# Side-chain swaps in an antibody Fv against a DUF1508 protein

A glutamate in a short loop marks the site on this target, a DUF1508 domain-containing protein from Cytophagales. Beside the loop lie strands bearing aromatic and basic side chains. All structures and binding outcomes here are computed, and none has been checked by experiment.

Target sequence: MGKFKVFKSTVNQQYFFRFNASNGEQILSSEMYTTKQNCYNGIAAVKSRAPYDSAYLRIDNPLDYRFNMISTNYQVIARSSEGYTTKVNRENAIGVVKNEAPTAPIEDLS

Starting Fv: VH: EVQLVESGGGLIQPGGSLRLSCAASGFTERSYRSSWVRQAPGKGLEWVSVIYASGRIYYADSVKGRFTISRDNSKNTLYLQMSSLRAEDTAVYYCARISSSDEEYWGQGTMVTVSS VL: DIQMTQSPFTLSASVGDRVTITCRASQSIYNDLNWYQQKPGKAPKLLIYAAFVLQSGVPSRFSGSESGTDFTLTISSLQPEDFATYYCQQDWGVSYTFGQGTKVEIK

Modelled complex:
Amino acid sequence: MGKFKVFKSTVNQQYFFRFNASNGEQILSSEMYTTKQNCYNGIAAVKSRAPYDSAYLRIDNPLDYRFNMISTNYQVIARSSEGYTTKVNRENAIGVVKNEAPTAPIEDLS
Amino acid sequence: EVQLVESGGGLIQPGGSLRLSCAASGFTERSYRSSWVRQAPGKGLEWVSVIYASGRIYYADSVKGRFTISRDNSKNTLYLQMSSLRAEDTAVYYCARISSSDEEYWGQGTMVTVSS
Amino acid sequence: DIQMTQSPFTLSASVGDRVTITCRASQSIYNDLNWYQQKPGKAPKLLIYAAFVLQSGVPSRFSGSESGTDFTLTISSLQPEDFATYYCQQDWGVSYTFGQGTKVEIK
């Protein structure tokens, strides 16, 4: 089962989330949020946008293929946690987000 | 008890080959990445290679083309096949893995000495 | 490869001191930065991941921060067991480079 994890920085009291696929692999990382509620709103945005291919802005560099997830007004809501050495591997990761993120539970580790 | 144990180190001549193993026991969670890290005597840490749950593999430039990371999930074992060994490959080789709960585990290391 | 430049190379301190170690990435790595502690003859130990998050069992005197591509490990009050070598590592790129290390020694 895919999973969102919420973390808190003890230094500046800010929050961020990561999304892990069912195989445990980390796929998405968020920006820092000043409140936990905004972090949860970011997760909700990922969940609602995940099924739509238009939510994925692909970033192509040789041997380092990445993507950002974007809102309908083109704000970045999450980034791929890693680079993929092939386009196929990046597209497989996007497919996992599409399939698993909409129903993934949240593990609040803050 | 969660444990990683490296083996297969030893003394080898330049140009030789060696296969390192890292046996894992006591793990109940899947690992999302497993890696090899080496440390030459008296020197700092150097990342060598990583393999992800998805099967993605990356290598440091210094070993690319000479070393091959692999795993056998049925034996819960990580491997590093080293070939065309050079004196600068002399190091303690550690395996490490990160579980899906973000816990990181390290083995004790195995020494590889490349010398005539 | 993404280069990680650590400073200082060596740091002398007394028990109770506040110790700060810095690491600069050669490009943006977001918060994909880990801090390790290594004592002689031992495997490295993860202290901090994601620039900020303490690993399980790590004392609260350790903390991490970031500003752009500059990352900081702070020990708020140095203890005898904290004399060790500290490494940063980035895991954002397709190679996972370490800094060269900072040895914290008894003054």

Numbering runs sequentially along each chain. Binder residues carry VH or VL, and unprefixed residues belong to the target. Initially, VH faces the loop glutamate, Glu25, along with Glu82 and Lys5, while VL covers Phe7, Phe16, Arg18, Arg66 and Arg79. Each mutant is compared with the baseline, the best design so far.

## VH p.Ala53Val/p.Arg56Ser

Both swaps fall in CDR-H2. VH Ala53 rests against Asn23, while VH Arg56 forms salt bridges with Glu25 and Glu82 and lies against Tyr84 and Asn89. The mutant is far inferior by the score. No reliable complex is predicted. Lost charge pairing is a plausible cause, although the bulkier valine may contribute.

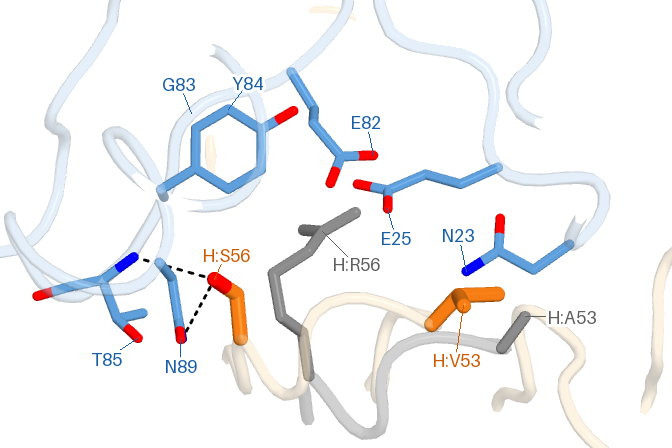
VH p.Ala53Val/p.Arg56Ser near Asn23, Glu25 and Glu82, with old side chains gray, new ones orange and target residues blue. Only one of the repeated predictions is pictured each time, with dashes for its possible hydrogen bonds; only those that persist from model to model count as bonds in the text.

## VH p.Arg56Gly and VL p.Gly93Asp

Glycine replaces the same bridging arginine, and aspartate replaces VL Gly93, which grazes Arg66 from CDR-L3. Predicted binding is much weaker. The Fv again has no dependable placement. Glycine offers the glutamates no charge, but the effect of the aspartate cannot be separated.

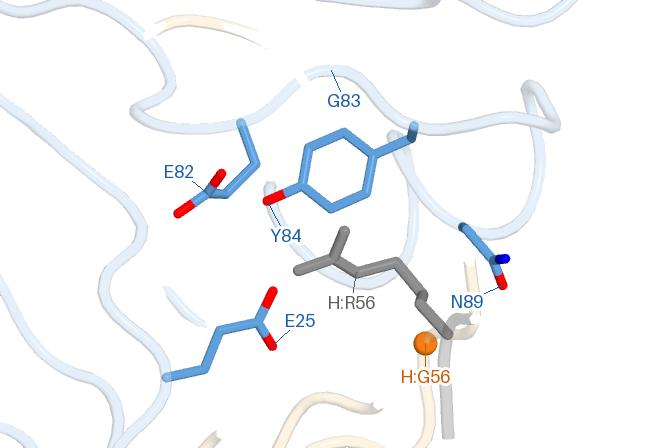
VH p.Arg56Gly near Glu25, Glu82, Tyr84 and Asn89.

## VH p.Tyr52Lys and VL p.Tyr49Phe

VH Tyr52 in CDR-H2 lies against Glu25 and hydrogen-bonds to Glu82. VL Tyr49, a framework residue, sits on Phe7. The mutant is superior by the score and becomes the baseline. VH Lys52 forms a salt bridge with Glu82, and VL Phe49 keeps the Phe7 contact. VH Tyr58 gains a hydrogen bond to Glu82, while VL Asp32 loses its bridge to Arg18. A second cation probably suits this acidic patch, though either swap could supply the gain.

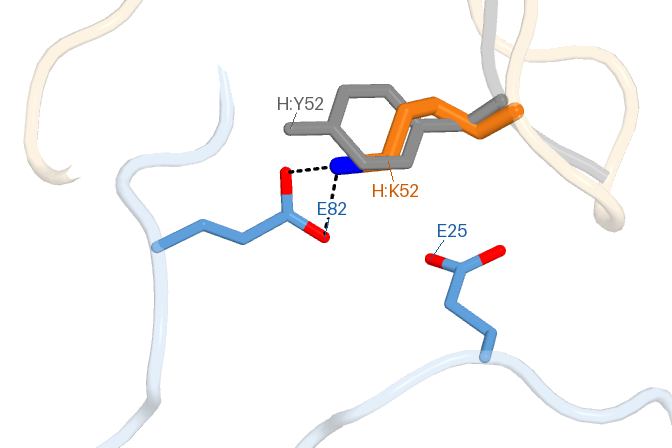
VH p.Tyr52Lys beside Glu25 and Glu82.

## VH p.Ser54Gly and VL p.Tyr30Gln

VH Ser54 hydrogen-bonds to Glu25 through both side chain and backbone, and VL Tyr30 in CDR-L1 leans on Arg79. Predicted binding weakens, so the baseline stands. VH Gly54 keeps only the backbone bond, and VL Gln30 still meets Arg79. The missing hydroxyl or the lost aromatic surface could account for the decline.

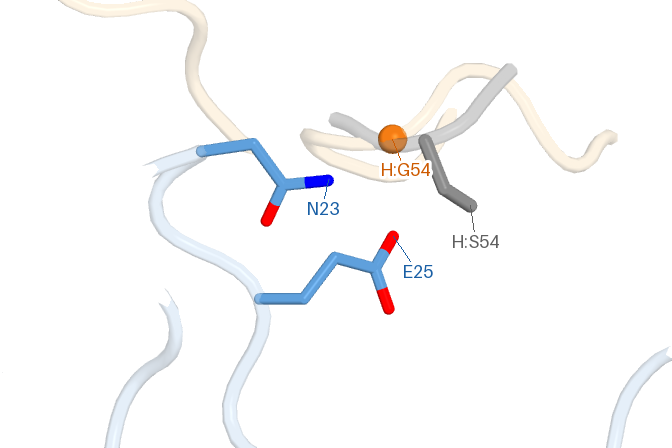
VH p.Ser54Gly near Asn23 and Glu25.

## VH p.Arg56Met and VL p.Tyr30Arg

These swaps replace the VH arginine that bridges Glu25 and Glu82 and the VL tyrosine against Arg79. By the score, the result is far inferior. No trustworthy pose emerges. Methionine is long but uncharged, and VL Arg30 would put a cation beside Arg79, so both swaps may worsen the electrostatic match.

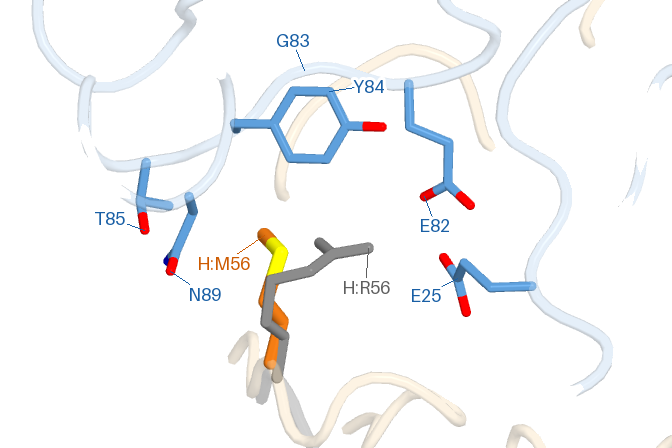
VH p.Arg56Met near Glu25, Glu82, Tyr84 and Asn89.

## VH p.Ser100Asp and VL p.Gly93Ser

VH Ser100 in CDR-H3 makes a backbone hydrogen bond to Lys5, and VL Gly93 only brushes Arg66. Predicted binding is stronger, and both swaps are carried forward. VH Asp100 is only marginally in contact with Lys5, as is VL Ser93 with Arg66, and VH Tyr58 loses its bonds to Glu82 and Gly83. An acid near Lys5 may be favorable, but the contacts do not explain the gain.

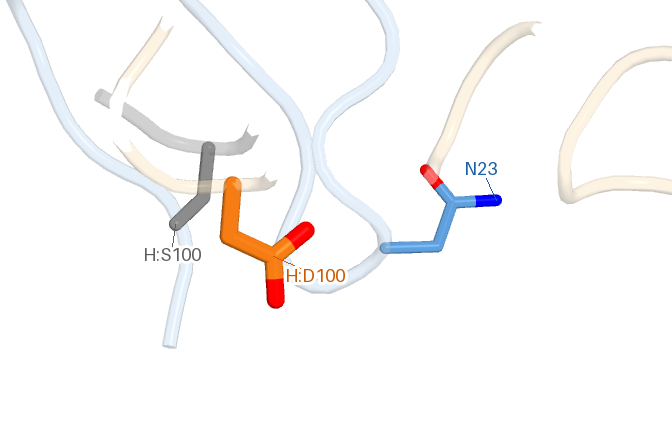
VH p.Ser100Asp with Asn23.

## VL p.Phe49Tyr/p.Ser95Arg

One swap restores the hydroxyl to VL Phe49, which sits on Phe7. The other alters VL Ser95, which has no persistent target contact. The pair is inferior by the score and is dropped. VL Tyr49 still meets Phe7, and VL Arg95 finds no steady partner. Elsewhere, VH Tyr32 loses Gly24 and VH Ala53 loses a backbone bond to Glu25. The result fits a preference for phenylalanine at VL position 49 without isolating it.

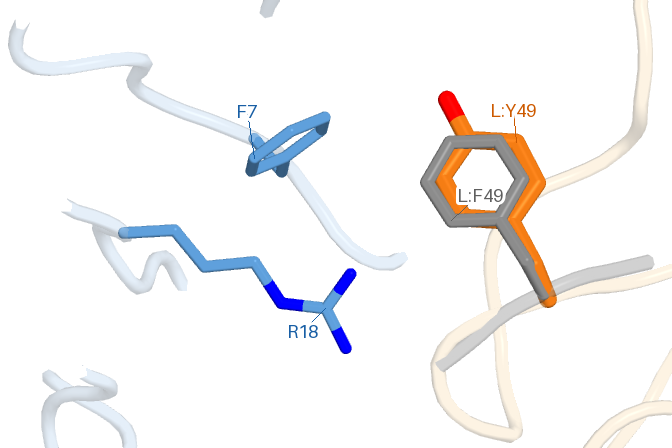
VL p.Phe49Tyr near Phe7 and Arg18.

## VH p.Arg30Lys/p.Glu103Lys and VL p.Val53Ile

VH Arg30 in CDR-H1 skims Ser22 and Asn23, VH Glu103 has no steady contact, and VL Val53 in CDR-L2 rests on Phe7 and Phe16. This mutant has stronger predicted binding and takes over as the baseline. VH Lys30 hydrogen-bonds to the Ser22 backbone and lies against Asn23, and VH Asp100 now meets Gly24. VH Lys103 stays unengaged. VL Ile53 keeps both aromatic partners and may fill the space better, though the credit cannot be divided.

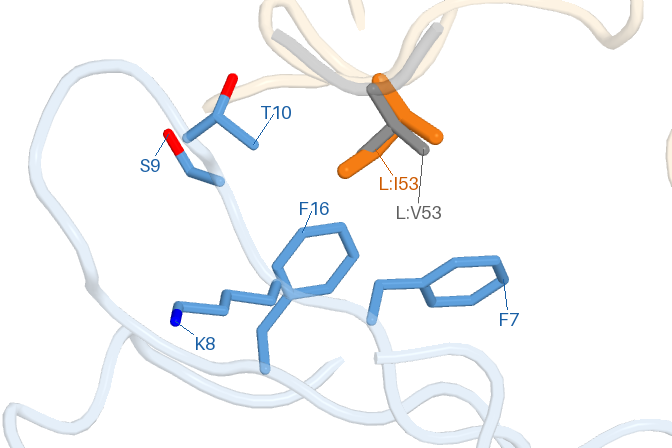
VL p.Val53Ile near Phe7, Ser9 and Phe16.

## VH p.Tyr32His/p.Ala53Thr and VL p.Ile53Val

VH Tyr32 covers Gly24 and Glu25, VH Ala53 touches Asn23, and VL Ile53 sits on Phe7 and Phe16. Predicted binding is weaker, leaving the baseline unchanged. VH His32 retains only Gly24, VH Thr53 adds contact with Glu25, and VL Val53 keeps both phenylalanines. VH Lys30 loses its bond to Ser22, and VH Asp100 loses its hold on Lys5 and Gly24. A looser VH fit or the smaller VL side chain may be responsible.

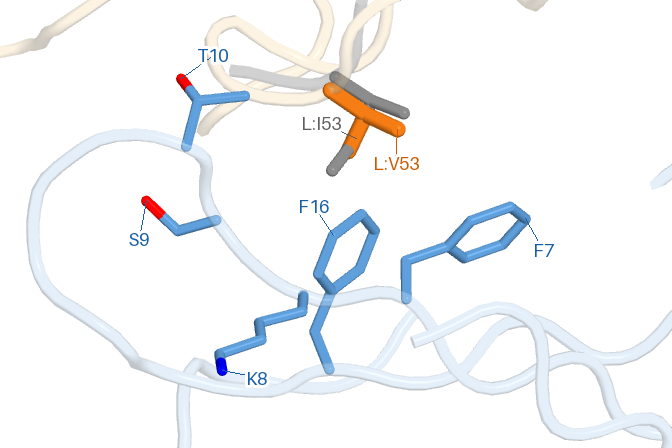
VL p.Ile53Val near Phe7, Ser9 and Phe16.

## VL p.Asp32Ser/p.Ser93Tyr/p.Tyr96Phe

In this baseline, VL Asp32 in CDR-L1 bridges both Arg18 and Arg79. VL Ser93 and VL Tyr96 make glancing contact with Arg66 and Glu82, respectively. The combination proves far inferior by the score and is discarded. VL Tyr93 bonds to the Leu63 backbone and meets Asp64, but VL Ser32 and VL Phe96 have no steady partners. Removing the acid between two arginines is the likeliest cost.

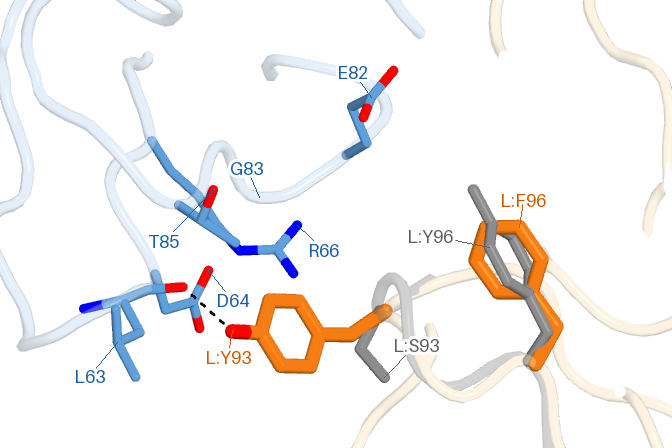
VL p.Ser93Tyr/p.Tyr96Phe near Leu63, Asp64, Arg66 and Glu82.

## VH p.Ser31Thr and VL p.Ser93Gln

Both serines are peripheral, with VH Ser31 just reaching Asn23 and VL Ser93 just reaching Arg66. Predicted binding becomes much weaker, and neither swap is kept. VH Thr31 bonds to the Asn23 backbone, and VL Gln93 remains marginal. However, VH Lys30 loses its Ser22 bond and VH Tyr32 leaves Gly24 and Glu25, suggesting that CDR-H1 sits differently against the target loop.

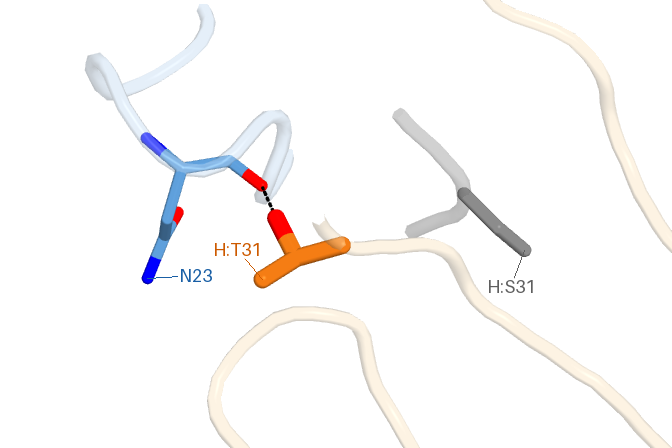
VH p.Ser31Thr beside Asn23, with the old binder laid onto the new pose.

## VH p.Ser54Gly/p.Ser101Arg

VH Ser54 hydrogen-bonds to Glu25, and VH Ser101 lies at the edge of Lys5. The mutant is far inferior to the baseline by the score. VH Gly54 again keeps only the backbone bond, and VH Arg101 has no stable contact. VH Lys30 loses its Ser22 bond, and VH Tyr32 loses Gly24 and Glu25. Repulsion from Lys5 may compound the loss of the hydroxyl.

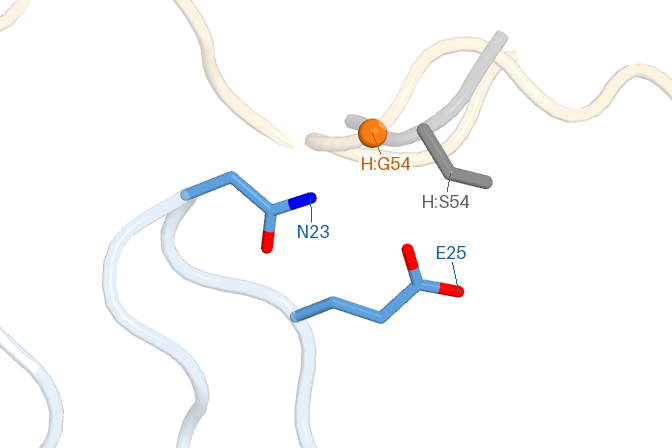
VH p.Ser54Gly near Asn23 and Glu25.

## VH p.Ser54Phe and VL p.Tyr30Thr/p.Ala50Ser

The starting contacts here are VH Ser54 with Glu25, VL Tyr30 with Arg79, and VL Ala50 with Phe16. Much weaker predicted binding leaves the baseline in place. VH Phe54 spreads over Ala21, Asn23 and Glu25 but keeps only the backbone bond. VL Thr30 bonds to Arg79, and VL Ser50 bonds to Arg18, which loses its bridge to VL Asp32. The new contacts apparently do not offset the lost polar pairings.

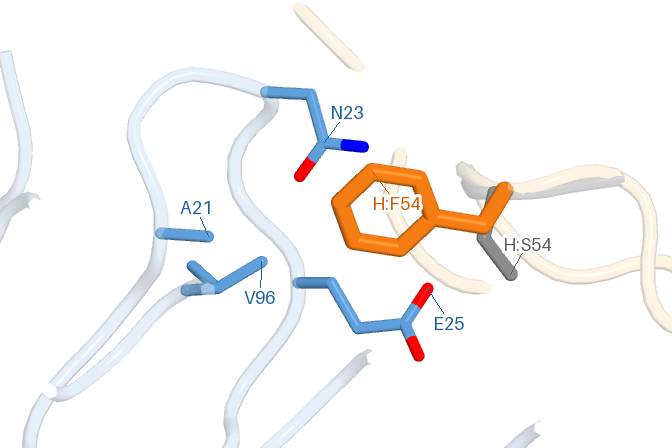
VH p.Ser54Phe near Ala21, Asn23, Glu25 and Val96.

## VH p.Arg56Ser and VL p.Ser93Gln

VH Arg56 engages Glu25, Glu82, Tyr84 and Asn89, whereas VL Ser93 only grazes Arg66. This pairing is inferior by the score and is not retained. A pose survives, but VH Ser56 scarcely reaches Asn89, VL Gln93 stays peripheral, and VL Tyr96 gains a bond to Glu82. The lost salt bridges probably matter, although the arginine need not be essential for docking in this background.

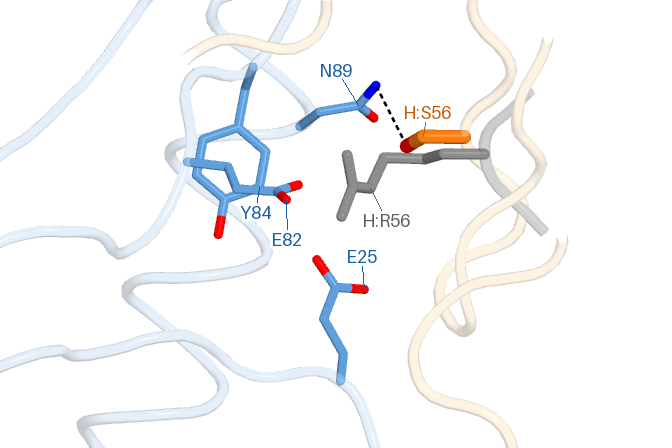
VH p.Arg56Ser near Glu25, Glu82, Tyr84 and Asn89.

## VH p.Tyr32Phe/p.Ile98Arg

VH Tyr32 lies on Gly24 and Glu25, while VH Ile98 in CDR-H3 has no lasting target contact. Predicted binding strengthens, making this mutant the baseline. VH Phe32 meets Gln26 instead, and VL Asn31 gains a hydrogen bond to Arg18. VH Arg98 has no steady partner. The ring may seat better without its hydroxyl, or the arginine may act indirectly. The tyrosine's original contacts appear dispensable.

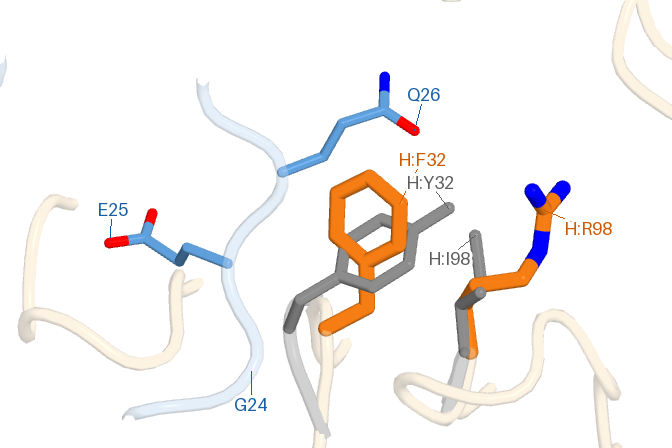
VH p.Tyr32Phe/p.Ile98Arg near Gly24, Glu25 and Gln26.

## VH p.Lys30Phe/p.Tyr58Phe

VH Lys30 bonds to the Ser22 backbone and lies along Ser22 and Asn23, and VH Tyr58 rests on Thr85. The score places this mutant as inferior, and it is set aside. VH Phe58 keeps Thr85, but VH Phe30 merely brushes Asn23, and VH Phe32 loses Gln26. The polar loop probably favors a flexible hydrogen-bond donor at VH position 30.

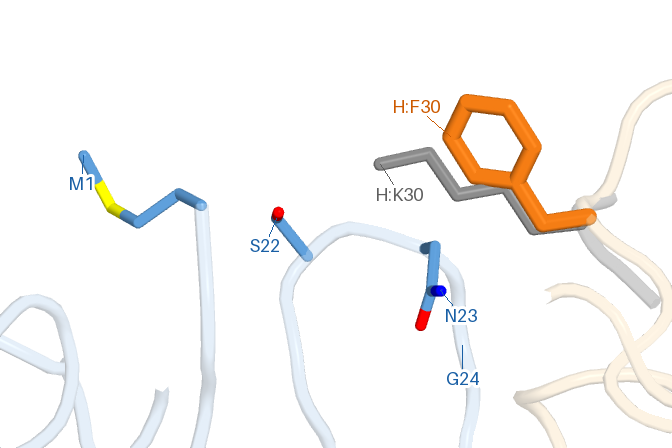
VH p.Lys30Phe near Ser22, Asn23 and Gly24.

## The resulting design

The best design carries VH p.Arg30Lys/p.Tyr32Phe/p.Tyr52Lys/p.Ile98Arg/p.Ser100Asp/p.Glu103Lys and VL p.Tyr49Phe/p.Val53Ile/p.Gly93Ser. Its predicted binding is much stronger than that of the starting Fv, and its interface is modelled with confidence.

Final Fv: VH: EVQLVESGGGLIQPGGSLRLSCAASGFTEKSFRSSWVRQAPGKGLEWVSVIKASGRIYYADSVKGRFTISRDNSKNTLYLQMSSLRAEDTAVYYCARRSDSDKEYWGQGTMVTVSS VL: DIQMTQSPFTLSASVGDRVTITCRASQSIYNDLNWYQQKPGKAPKLLIFAAFILQSGVPSRFSGSESGTDFTLTISSLQPEDFATYYCQQDWSVSYTFGQGTKVEIK

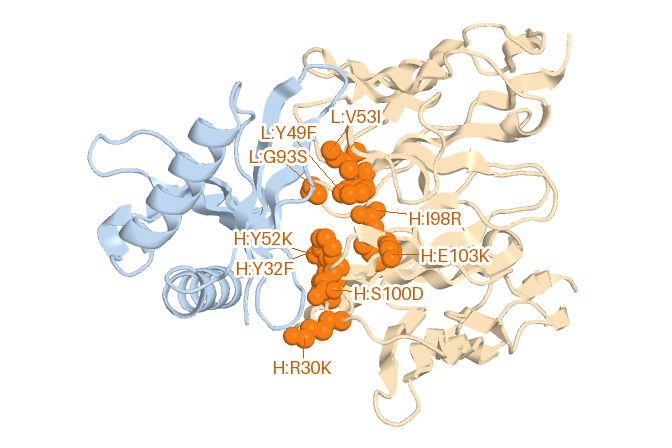
The final complex, with the target pale blue, the binder pale orange and side chains that differ from the start as orange spheres.

## What the target wants from a binder

The predictions favor complementary charges, although no swap is tested alone. On the acidic side, VH Arg56 pairs with Glu25 and VH Lys52 with Glu82, while the small hydroxyl side chain of VH Ser54 also holds Glu25. On the basic side, VL Asp32 pairs with Arg18 and Arg79, and VH Asp102 with Lys5.

The aromatic patch at Phe7 and Phe16 suits nonpolar side chains, here VL Phe49, VL Ala50 and VL Ile53. Around it, VL Phe52 covers Ser9 and Met32, VL Tyr30 meets Arg79, and VL Trp92 meets Arg66. The stretch from Ser22 to Gln26 takes a donor such as VH Lys30 and a ring such as VH Phe32.

The predictions disfavor mutants that neutralize VH Arg56 or VL Asp32, replace VH Ser54 with glycine or phenylalanine, or put arginine beside Lys5 or Arg79. Extra peripheral contacts do not appear to compensate for losing these polar pairings.